# Designing an antibody against a bacterial core-binding (CB) domain-containing protein

Our target, a core-binding (CB) domain-containing protein, whose residues carry no prefix: MESGNATIEPKPQKLLDRVRSAIRLRHYSPRTEEAYVGWIRRFVFFHHKRHPTEMGDAEVRQFLSDLAEKQSVSASTQNQALNALVFLYREVLQLPLGKMEPFVRAKRPKNLPLC

Our starting antibody Fv, with heavy (H:) and light (L:) chains each numbered sequentially: VH: EVKLEESGGGLVQPGGSMKLSCAASGFTISKHSTDWVRQSPEKGLEWVAEIISEDLLDAIHYAESVKGRFTVSRDDSKSSVYLQMNSLRAEDTGIYYCSGPSLKYWGQGTLVTVSA VL: QVVLTQSPGIMSASPGEKVTITCSASSSVSSMYWFQQKPGTSPKLWIYSTSNLASGVPARFRGSGSGTSYSLTISRMEAEDAATYYCQQSSPETTTFGGGTKLEIK

A model of the two together, with the target as the first chain:
């Protein structure tokens, strides 16, 4: 006879709610929260609403390369996007990205250092 | 292996109702998006509706041409997605595909004919 | 909603000929997907995220574009490439397909 073991699983938080909670738990600023949520949302829509747990290094690289090549964002903007996605995978999903394959970098700063 | 199988199509009169089913295997439908797409000779491929994973956006969206008449639902225990079609019109005639995740895999389609 | 306009609607190409199919969006989109469909079969994902070939797609295919202008190019037409090609985009609340381009072999 099977015992009466009822498992009540809470409804999963939506991805972006989990992101906001993780950011707030770490006391990041509201500006950082807005930026990270924005980048993660753009990443999801860039890949046609694929769930980030189905995506990884290749999809992150594709998105970041598109920012540099197609949207001509600054290096600081591209790095902000990278930081948001690293945070998502490491802190929220616990599916850390592996070694990042090369991707197209945003334009370098105007002045290069002298040797 | 991802596999999608549509069923429930057939002949129906204008104003009638019909429910399509999509049995999915090889992925968890509650964690991924599933779409309904129809095809007719006049319009080619036409997106109908999506149900986005509960974990991601937990949202259902409809094309304007079907909003208010069609309803998408999901039964996770049966790995199935459904399309309830009401107030059917001649222009709803076509082959109905279910597809996912993110339109990557497609079933073979089920024919819906709306004719007097 | 974003309207996708494909051009041409139908075309023919000889073996070895370069083929270009265009997809114009009524407003800017972040990426474009392409599908191939042969008569009596379901659509197949062909190009994803604008420029990436789906598994099994021959290297002669290329996707490109940004903003409102996207294209699918075949560097050298083969008989097996005869099919209908659809472009597709997703926005936050809608997904739309282009009207299709029927590509025939001469």
């Amino acid at each position: 006879m099977e015992s009466g073991n009822a498992t009540i699983e809470p409804k999963p938080q939506k991805l972006l709610d989990r992101v906001r909670s993780a950011i707030r738990l770490r006391h990041y600023s509201p500006r950082t929260e807005e930026a990270y949520v924005g980048w993660i949302r753009r990443f999801v829509f860039f890949h046609h609403k694929r769930h980030p747990t189905e995506m990884g290094d290749a999809e992150v690289r594709q998105f970041l390369s598109d920012l540099a090549e197609k949207q001509s964002v600054s290096a600081s903007t591209q790095n902000q996007a990278l930081n948001a996605l690293v945070f998502l995978y490491r802190e929220v999903l616990q599916l850390p990205l592996g070694k990042m394959e090369p991707f197209v970098r945003a334009k370098r700063p105007k002045n290069l250092p002298l040797c | 292996e991802v596999k999608l199988e549509e069923s429930g199509g057939g002949l129906v009169q204008p104003g009638g109702s019909m429910k399509l089913s999509c049995a999915a295997s090889g992925f968890t439908i509650s964690k991924h998006s599933t779409d309904w797409v129809r095809q007719s000779p006049e319009k080619g491929l036409e997106w109908v509706a999506e149900i986005i994973s509960e974990d991601l956006l937990d949202a259902i969206h409809y094309a304007e041409s079907v909003k208010g008449r069609f309803t998408v639902s999901r039964d996770d225990s049966k790995s199935s997605v459904y399309l309830q079609m009401n107030s059917l019109r001649a222009e709803d005639t076509g082959i109905y595909y279910c597809s996912g995740p993110s339109l990557k895999y497609w079933g073979q389609g089920t024919l819906v004919t709306v004719s007097a | 909603q974003v309207v996708l306009t494909q051009s041409p609607g139908i075309m023919s190409a000889s073996p070895g000929e370069k083929v270009t199919i265009t997809c114009s969006a009524s407003s800017s989109v972040s990426s474009m997907y392409w599908f191939q469909q042969k008569p009596g079969t379901s659509p197949k994902l062909w190009i994803y995220s604008t420029s990436n070939l789906a598994s099994g797609v021959p290297a002669r295919f290329r996707g490109s574009g940004s903003g409102t202008s996207y294209s699918l190019t075949i560097s050298r037409m083969e008989a097996e490439d005869a099919a209908t090609y659809y472009c597709q985009q997703s926005s936050p609340e809608t997904t739309t397909f282009g009207g299709g381009t029927k590509l025939e072999i001469k």

Every structure and effect we discuss comes from computational prediction, and none is measured.

## Step 1: H:Gln55, H:Lys56 and L:Leu33

We begin with glutamine in place of H:Asp55, lysine in place of H:Leu56 and leucine in place of L:Tyr33. The starting design, our reference, has no dependable pose to read contacts from. These substitutions make predicted binding weaker. The variant is also unsettled, so we cannot say why, and we discard it.

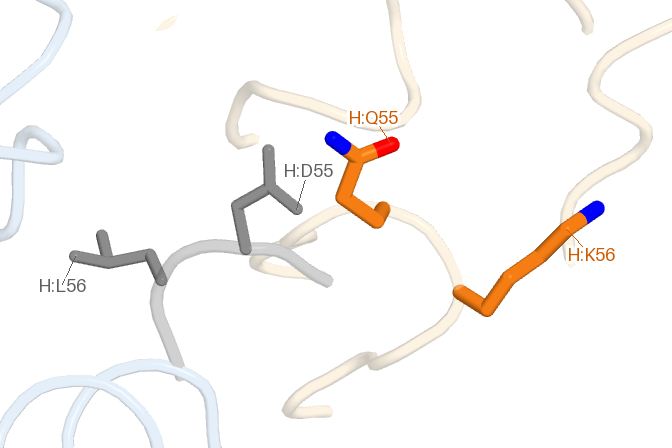
Lysine in place of H:Leu56 and glutamine in place of H:Asp55, old side chains (gray) overlaid on the new pose (orange), with no target residue (otherwise blue) near enough to draw. The close-ups each come from a single predicted structure, whose polar contacts are dashed; a bond that most other predictions lack is treated as absent in the text.

## Step 2: H:Ser55, H:Thr101 and L:Gly90

Next come serine in place of H:Asp55, threonine in place of H:Pro101 and glycine in place of L:Ser90, all with unknown contacts. With these, the modelled complex seems more loosely bound. No reliable pose explains it, and the reference stays.

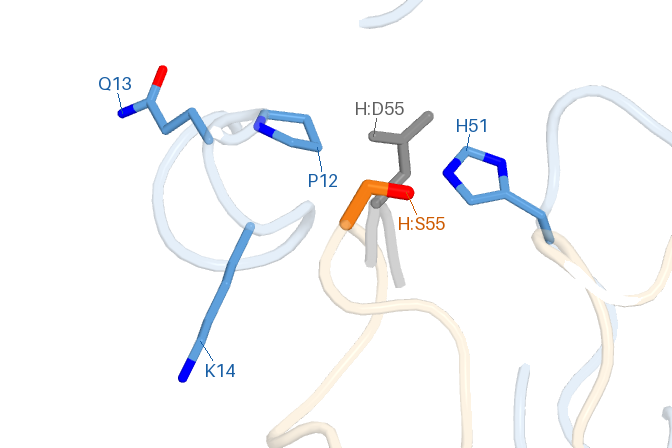
Serine in place of H:Asp55, with target Pro12, Gln13, Lys14 and His51.

## Step 3: H:Met56, H:Tyr57 and L:Asn90

Still without contacts, we try methionine in place of H:Leu56, tyrosine in place of H:Leu57 and asparagine in place of L:Ser90. Adding them is expected to weaken binding. Placement remains too uncertain to interpret, and we keep the start.

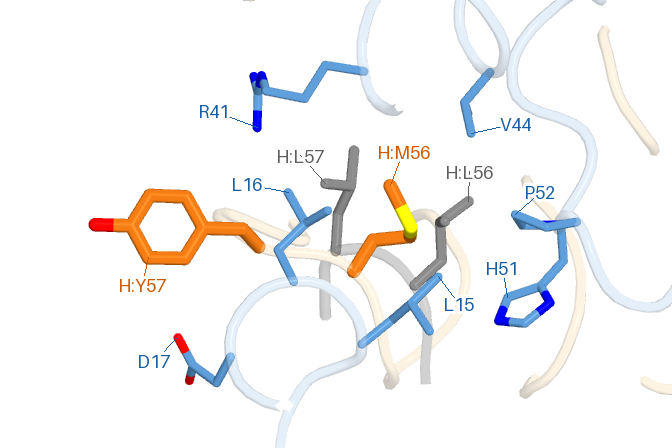
Methionine and tyrosine in place of H:Leu56 and H:Leu57, with target Leu15, Arg41, Val44 and His51.

## Step 4: H:Ser101

Now take serine in place of H:Pro101, whose partners are unknown, in the third heavy loop. Against the reference, the predicted outcome is a gain, and we carry it forward. A pose emerges, with the serine grazing Arg50 and Glu54. Such light contact suggests that freeing the backbone from proline may contribute, although threonine did not rescue step 2.

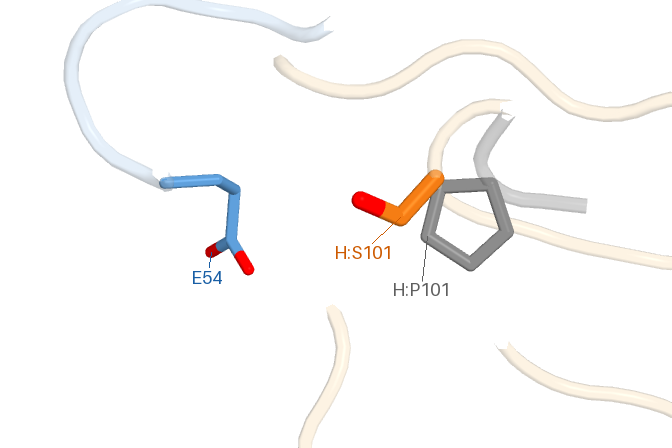
Serine in place of H:Pro101, with target Glu54.

## Step 5: H:Lys54 and H:His104

H:Glu54 rests against Pro12, while H:Lys104 has no lasting target contact. If we introduce lysine in place of H:Glu54 and histidine in place of H:Lys104, we see tighter predicted binding. Both join the reference.

H:Lys54 only brushes Lys14, but H:His104 lies against Arg50 and hydrogen-bonds to it. H:Ser101 also bonds to Arg50, and H:Leu56 reaches Leu15. Removing a positive charge near arginine plausibly helps, though neither substitution is isolated.

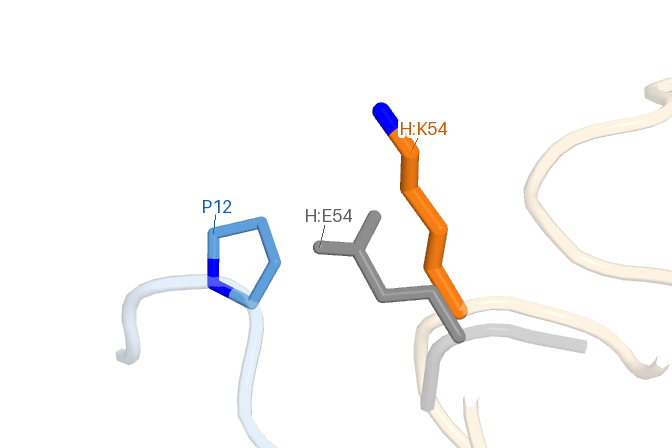
Lysine in place of H:Glu54, with target Pro12.

## Step 6: H:His101, H:Asp102 and L:Ile52

Consider histidine in place of H:Ser101, aspartate in place of H:Ser102 and isoleucine in place of L:Asn52. All three originals form hydrogen bonds: H:Ser101 to Arg50 and Glu54, H:Ser102 to the backbone of His48, Lys49 and Arg50, and L:Asn52 to Gln62.

The substitutions make predicted binding far weaker, and we drop them. The pose becomes unreliable, perhaps because that polar network is disrupted.

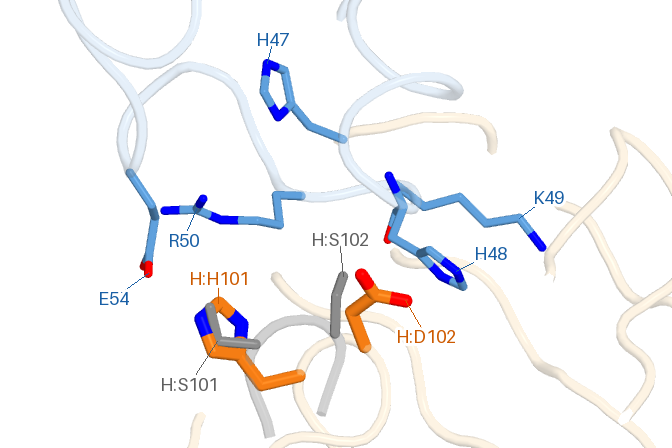
Histidine and aspartate in place of H:Ser101 and H:Ser102, with target His48, Lys49, Arg50 and Glu54.

## Step 7: L:Glu92

Here we put glutamate in place of L:Pro92, which leans on Phe45 and bonds through its backbone to Lys49. In the model, the binder holds the target about as firmly. Glutamate keeps both contacts and adds a salt bridge to Arg41, which may only repay the cost of shedding water. Proline stays.

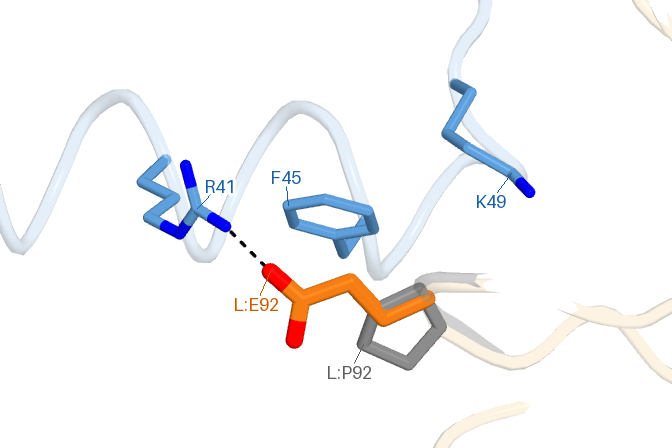
Glutamate in place of L:Pro92, with target Arg41, Phe45 and Lys49.

## Step 8: L:Asn33 and L:Tyr52

L:Tyr33 sits against His48 and bonds to the His47 backbone, while L:Asn52 bonds to Gln62. Asparagine in place of L:Tyr33, with tyrosine in place of L:Asn52, makes predicted binding weaker, so neither stays.

L:Asn33 bonds to His48, and L:Tyr52 touches Gln62 without bonding. H:Asp55 gains a salt bridge to Arg18, but L:Ser31 and L:Ser49 lose bonds to Phe46 and His47, and H:Leu56 leaves His51. Those losses probably outweigh the gains.

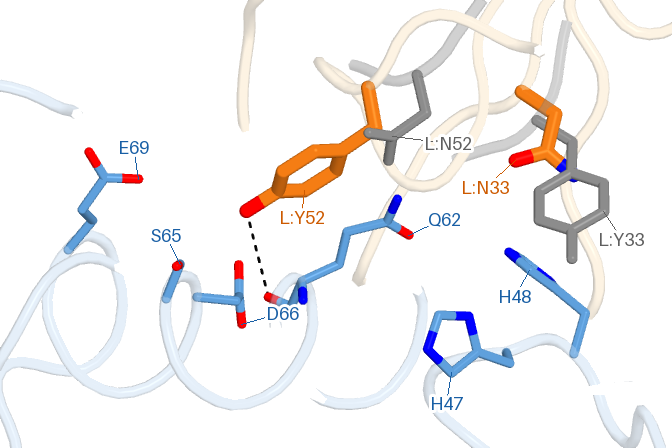
Asparagine and tyrosine in place of L:Tyr33 and L:Asn52, with target His47, His48 and Gln62.

## Step 9: H:Lys32

H:His32 touches Glu54 and hydrogen-bonds to it. Putting lysine in place of H:His32 is expected to leave binding about the same. Lysine forms a salt bridge with Glu54, while H:Ser102 loses its bond to the Lys49 backbone. It looks like an even trade, and we keep histidine.

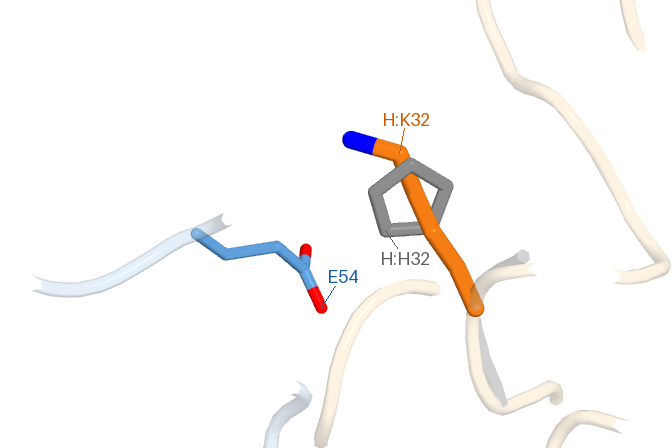
Lysine in place of H:His32, with target Glu54.

## Step 10: H:Asn33, H:Met57 and L:Ala30

Now we try asparagine in place of H:Ser33, methionine in place of H:Leu57 and alanine in place of L:Ser30. H:Ser33 grazes Lys49, H:Leu57 rests on Phe45 and Lys49, and L:Ser30 skims Phe45 and Phe46. The computed outcome is a gain, giving a new reference.

H:Asn33 bonds to the Lys49 backbone as H:Ser102 lets it go, H:Met57 lies on Phe45, and L:Ala30 brushes Phe46. H:Leu56 gains a backbone bond with Leu15, and L:Tyr48 meets Gln62. Asparagine's longer reach may help, but we cannot apportion credit.

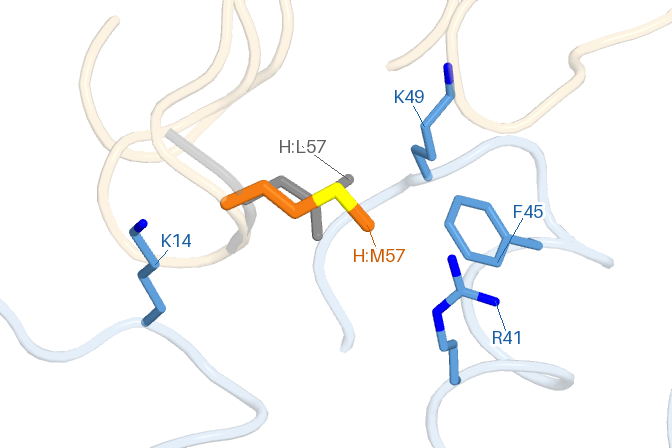
Methionine in place of H:Leu57, with target Lys14, Arg41, Phe45 and Lys49.

## Step 11: L:Glu92

In this reference, L:Pro92 still contacts Phe45 and Lys49. If we introduce glutamate in its place, we see essentially steady predicted binding. Both contacts persist and the Arg41 salt bridge returns, perhaps offset by L:Tyr48 releasing Gln62. The reference stands.

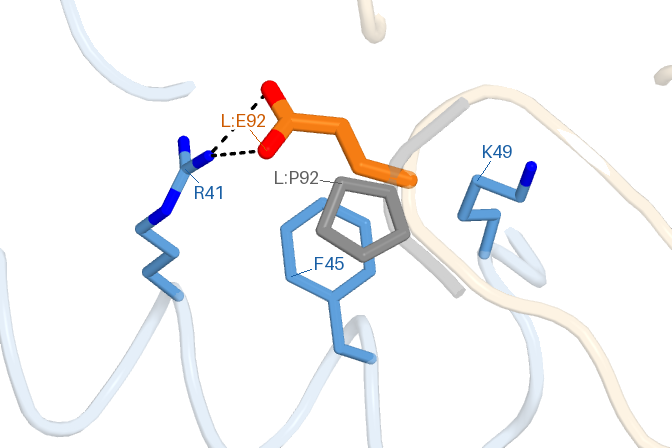
Glutamate in place of L:Pro92, with target Arg41, Phe45 and Lys49.

## Step 12: L:Leu30 and L:Ser52

Take leucine in place of L:Ala30, which hardly reaches Phe46, and serine in place of L:Asn52, which now just rests on Gln62. With this pair, the modelled binder holds the target more firmly, and we keep both.

Leucine covers Arg42, Phe45 and Phe46, while L:Ser52, L:Ser51 and the L:Ser49 backbone bond to Gln62. The heavy chain gives up some contact with Arg50 and His51. Burying the aromatic patch, fitting Gln62 better, or both could explain the gain.

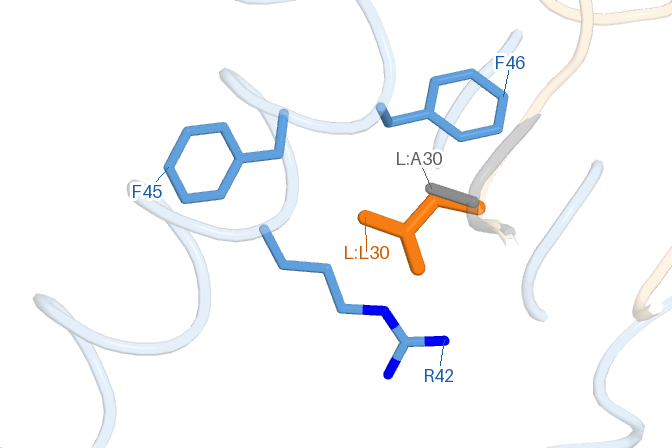
Leucine in place of L:Ala30, with target Arg42, Phe45 and Phe46.

## Step 13: L:Val32 and L:Glu92

L:Met32 has no regular target partner, and L:Pro92 contacts Phe45 and Lys49. Valine in place of L:Met32, with glutamate in place of L:Pro92, makes predicted binding little different. Valine grazes His48, and glutamate again adds the Arg41 bridge, apparently to little benefit. We keep neither.

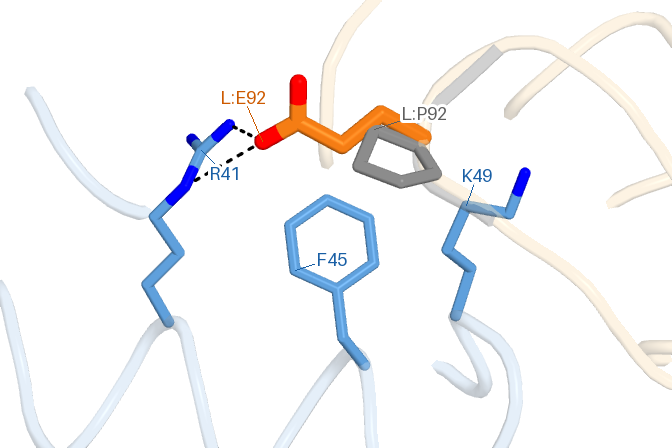
Glutamate in place of L:Pro92, with target Arg41, Phe45 and Lys49.

## Step 14: H:His101, H:Asp102 and L:Tyr52

Next are histidine in place of H:Ser101, aspartate in place of H:Ser102 and tyrosine in place of L:Ser52. These serines bond, respectively, to Glu54, the backbone of His48 and Arg50, and Gln62. With the substitutions, the modelled complex seems more loosely bound, so the serines stay.

Aspartate forms a salt bridge with Arg50, but histidine only skims Glu54 and tyrosine merely leans on Gln62. H:His104 leaves Arg50, and L:Tyr33 loses its His47 bond. The charge pair seems a poor exchange for those hydrogen bonds.

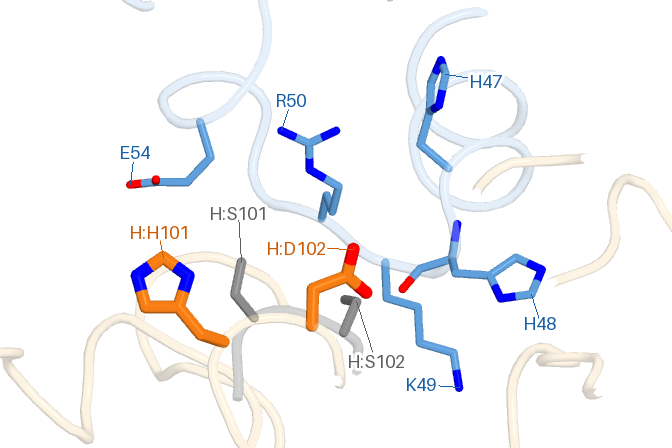
Histidine and aspartate in place of H:Ser101 and H:Ser102, with target His48, Arg50 and Glu54.

## Step 15: H:Ser33 and H:Glu54

H:Asn33 bonds to the Lys49 backbone, and H:Lys54 now lies against Pro12. Putting serine in place of H:Asn33 and glutamate in place of H:Lys54 is expected to weaken binding, and we leave the reference alone.

Serine scarcely reaches Lys49, and glutamate's backbone bonds to Lys14. H:Asp55 picks up Arg18 and His51, but H:Leu56 loses Leu15 and L:Ser49 its bond to Gln62. This suggests that the backbone anchors at Lys49 and Leu15 matter.

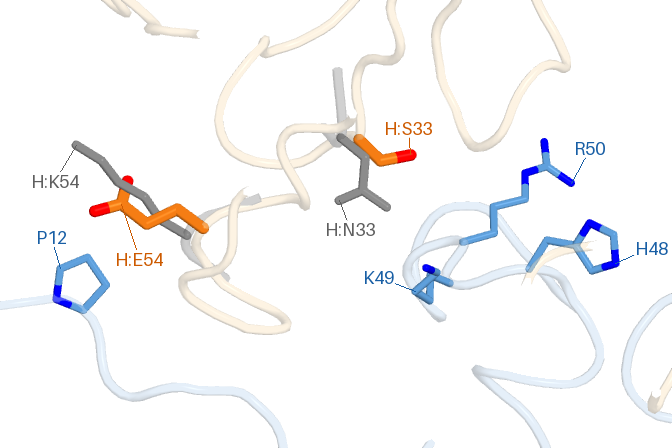
Serine and glutamate in place of H:Asn33 and H:Lys54, with target Pro12, His48, Lys49 and Arg50.

## Step 16: H:Trp56, H:Leu104 and L:Arg90

Consider tryptophan in place of H:Leu56, leucine in place of H:His104 and arginine in place of L:Ser90. H:Leu56 nestles among Leu15, Val44, Lys49 and His51, H:His104 touches Arg50, and L:Ser90 touches His48 and bonds to Lys49. The predicted outcome is a large loss against the reference, which we retain.

Tryptophan contacts Leu15, Leu16 and Val44 but loses the backbone bond to Leu15, and H:Leu104 finds no steady partner. Arginine bonds to the His48 backbone while bringing positive charge beside Lys49. Contacts with Pro12, His47 and Gln62 also suffer. Crowding and repulsion may both contribute.

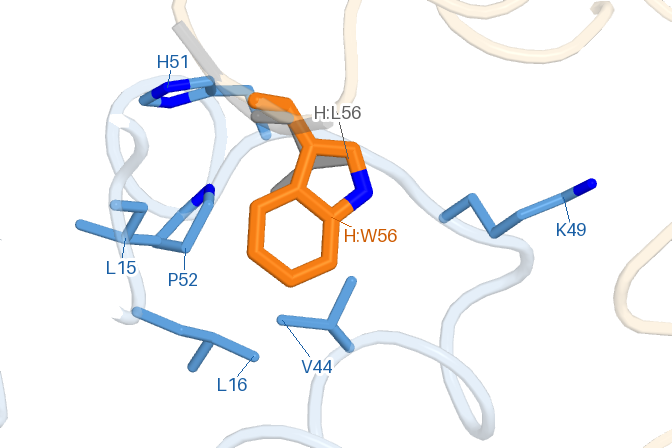
Tryptophan in place of H:Leu56, with target Leu15, Leu16, Val44, Lys49 and His51.

## Step 17: H:Gln58, L:Ile31 and L:Thr51

Here we have glutamine in place of H:Asp58, isoleucine in place of L:Ser31 and threonine in place of L:Ser51. H:Asp58 brushes Lys11 and Lys14, L:Ser31 bonds to His48 and the Phe46 backbone, and L:Ser51 bonds to Gln62. If we introduce all three, we see much looser predicted binding, so none stays.

The pose shifts. Glutamine grazes Pro12 and Lys14, isoleucine touches Phe46 and His48 without bonding, and threonine loses Gln62. Despite new heavy-chain contacts with Lys49 and Arg50, the light chain loses others with Phe45, His47 and Gln62. Branched side chains may fit poorly where those serines sit.

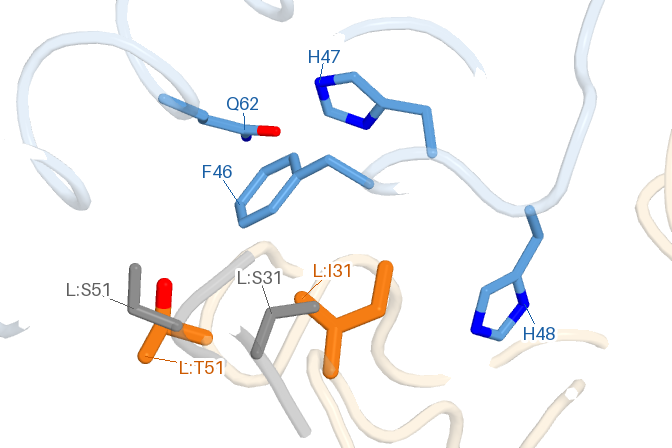
Isoleucine and threonine in place of L:Ser31 and L:Ser51, with target Phe46, His47, His48 and Gln62.

## Step 18: H:Tyr53 and H:Leu101

We try tyrosine in place of H:Ser53, which skims His51, and leucine in place of H:Ser101, which bonds to Glu54. With these, the modelled binder holds the target far less firmly, and we discard them. No trustworthy pose remains, so added bulk and a lost hydrogen bond are only possible explanations.

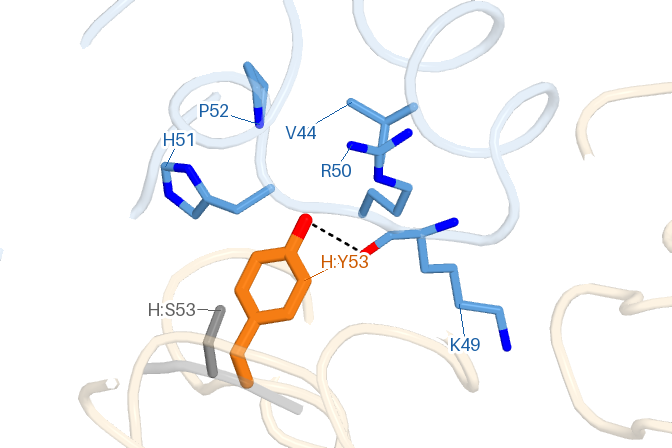
Tyrosine in place of H:Ser53, with target Val44, Lys49, Arg50, His51 and Pro52.

## What this target wants

Our best design comes from step 12: VH: EVKLEESGGGLVQPGGSMKLSCAASGFTISKHNTDWVRQSPEKGLEWVAEIISKDLMDAIHYAESVKGRFTVSRDDSKSSVYLQMNSLRAEDTGIYYCSGSSLHYWGQGTLVTVSA VL: QVVLTQSPGIMSASPGEKVTITCSASSSVLSMYWFQQKPGTSPKLWIYSTSSLASGVPARFRGSGSGTSYSLTISRMEAEDAATYYCQQSSPETTTFGGGTKLEIK

It carries H:Asn33, H:Lys54, H:Met57, H:Ser101, H:His104, L:Leu30 and L:Ser52. Its predicted binding is far better than the start's, with moderate confidence in the interface.

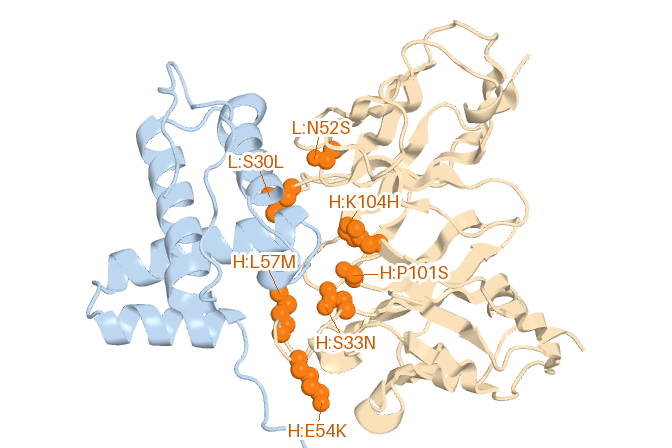
The whole final complex, target pale blue and binder pale orange, with side chains that differ from the start as orange spheres.

The predictions favor hydrogen bonding along the target's Phe46 to Arg50, with H:Asn33, H:Ser102, L:Ser31 and L:Tyr33 reaching its backbone. Lys49 also takes a salt bridge from H:Glu50 and a hydrogen bond from L:Ser90, while Arg50 rests against H:His104. Small polar side chains suit the flanks: H:Ser101 for Glu54, and L:Ser51 and L:Ser52 for Gln62.

They also favor medium-sized nonpolar side chains: L:Leu30 on Phe45 and Phe46, H:Met57 on Phe45, and H:Leu56 by Val44 and Leu15, whose backbone it pairs with.

They disfavor bulk in place of the bonding serines and positive charge beside Lys49, though that evidence comes from grouped substitutions. And extra salt bridges, however tempting on this basic surface, bring no predicted gain in these steps.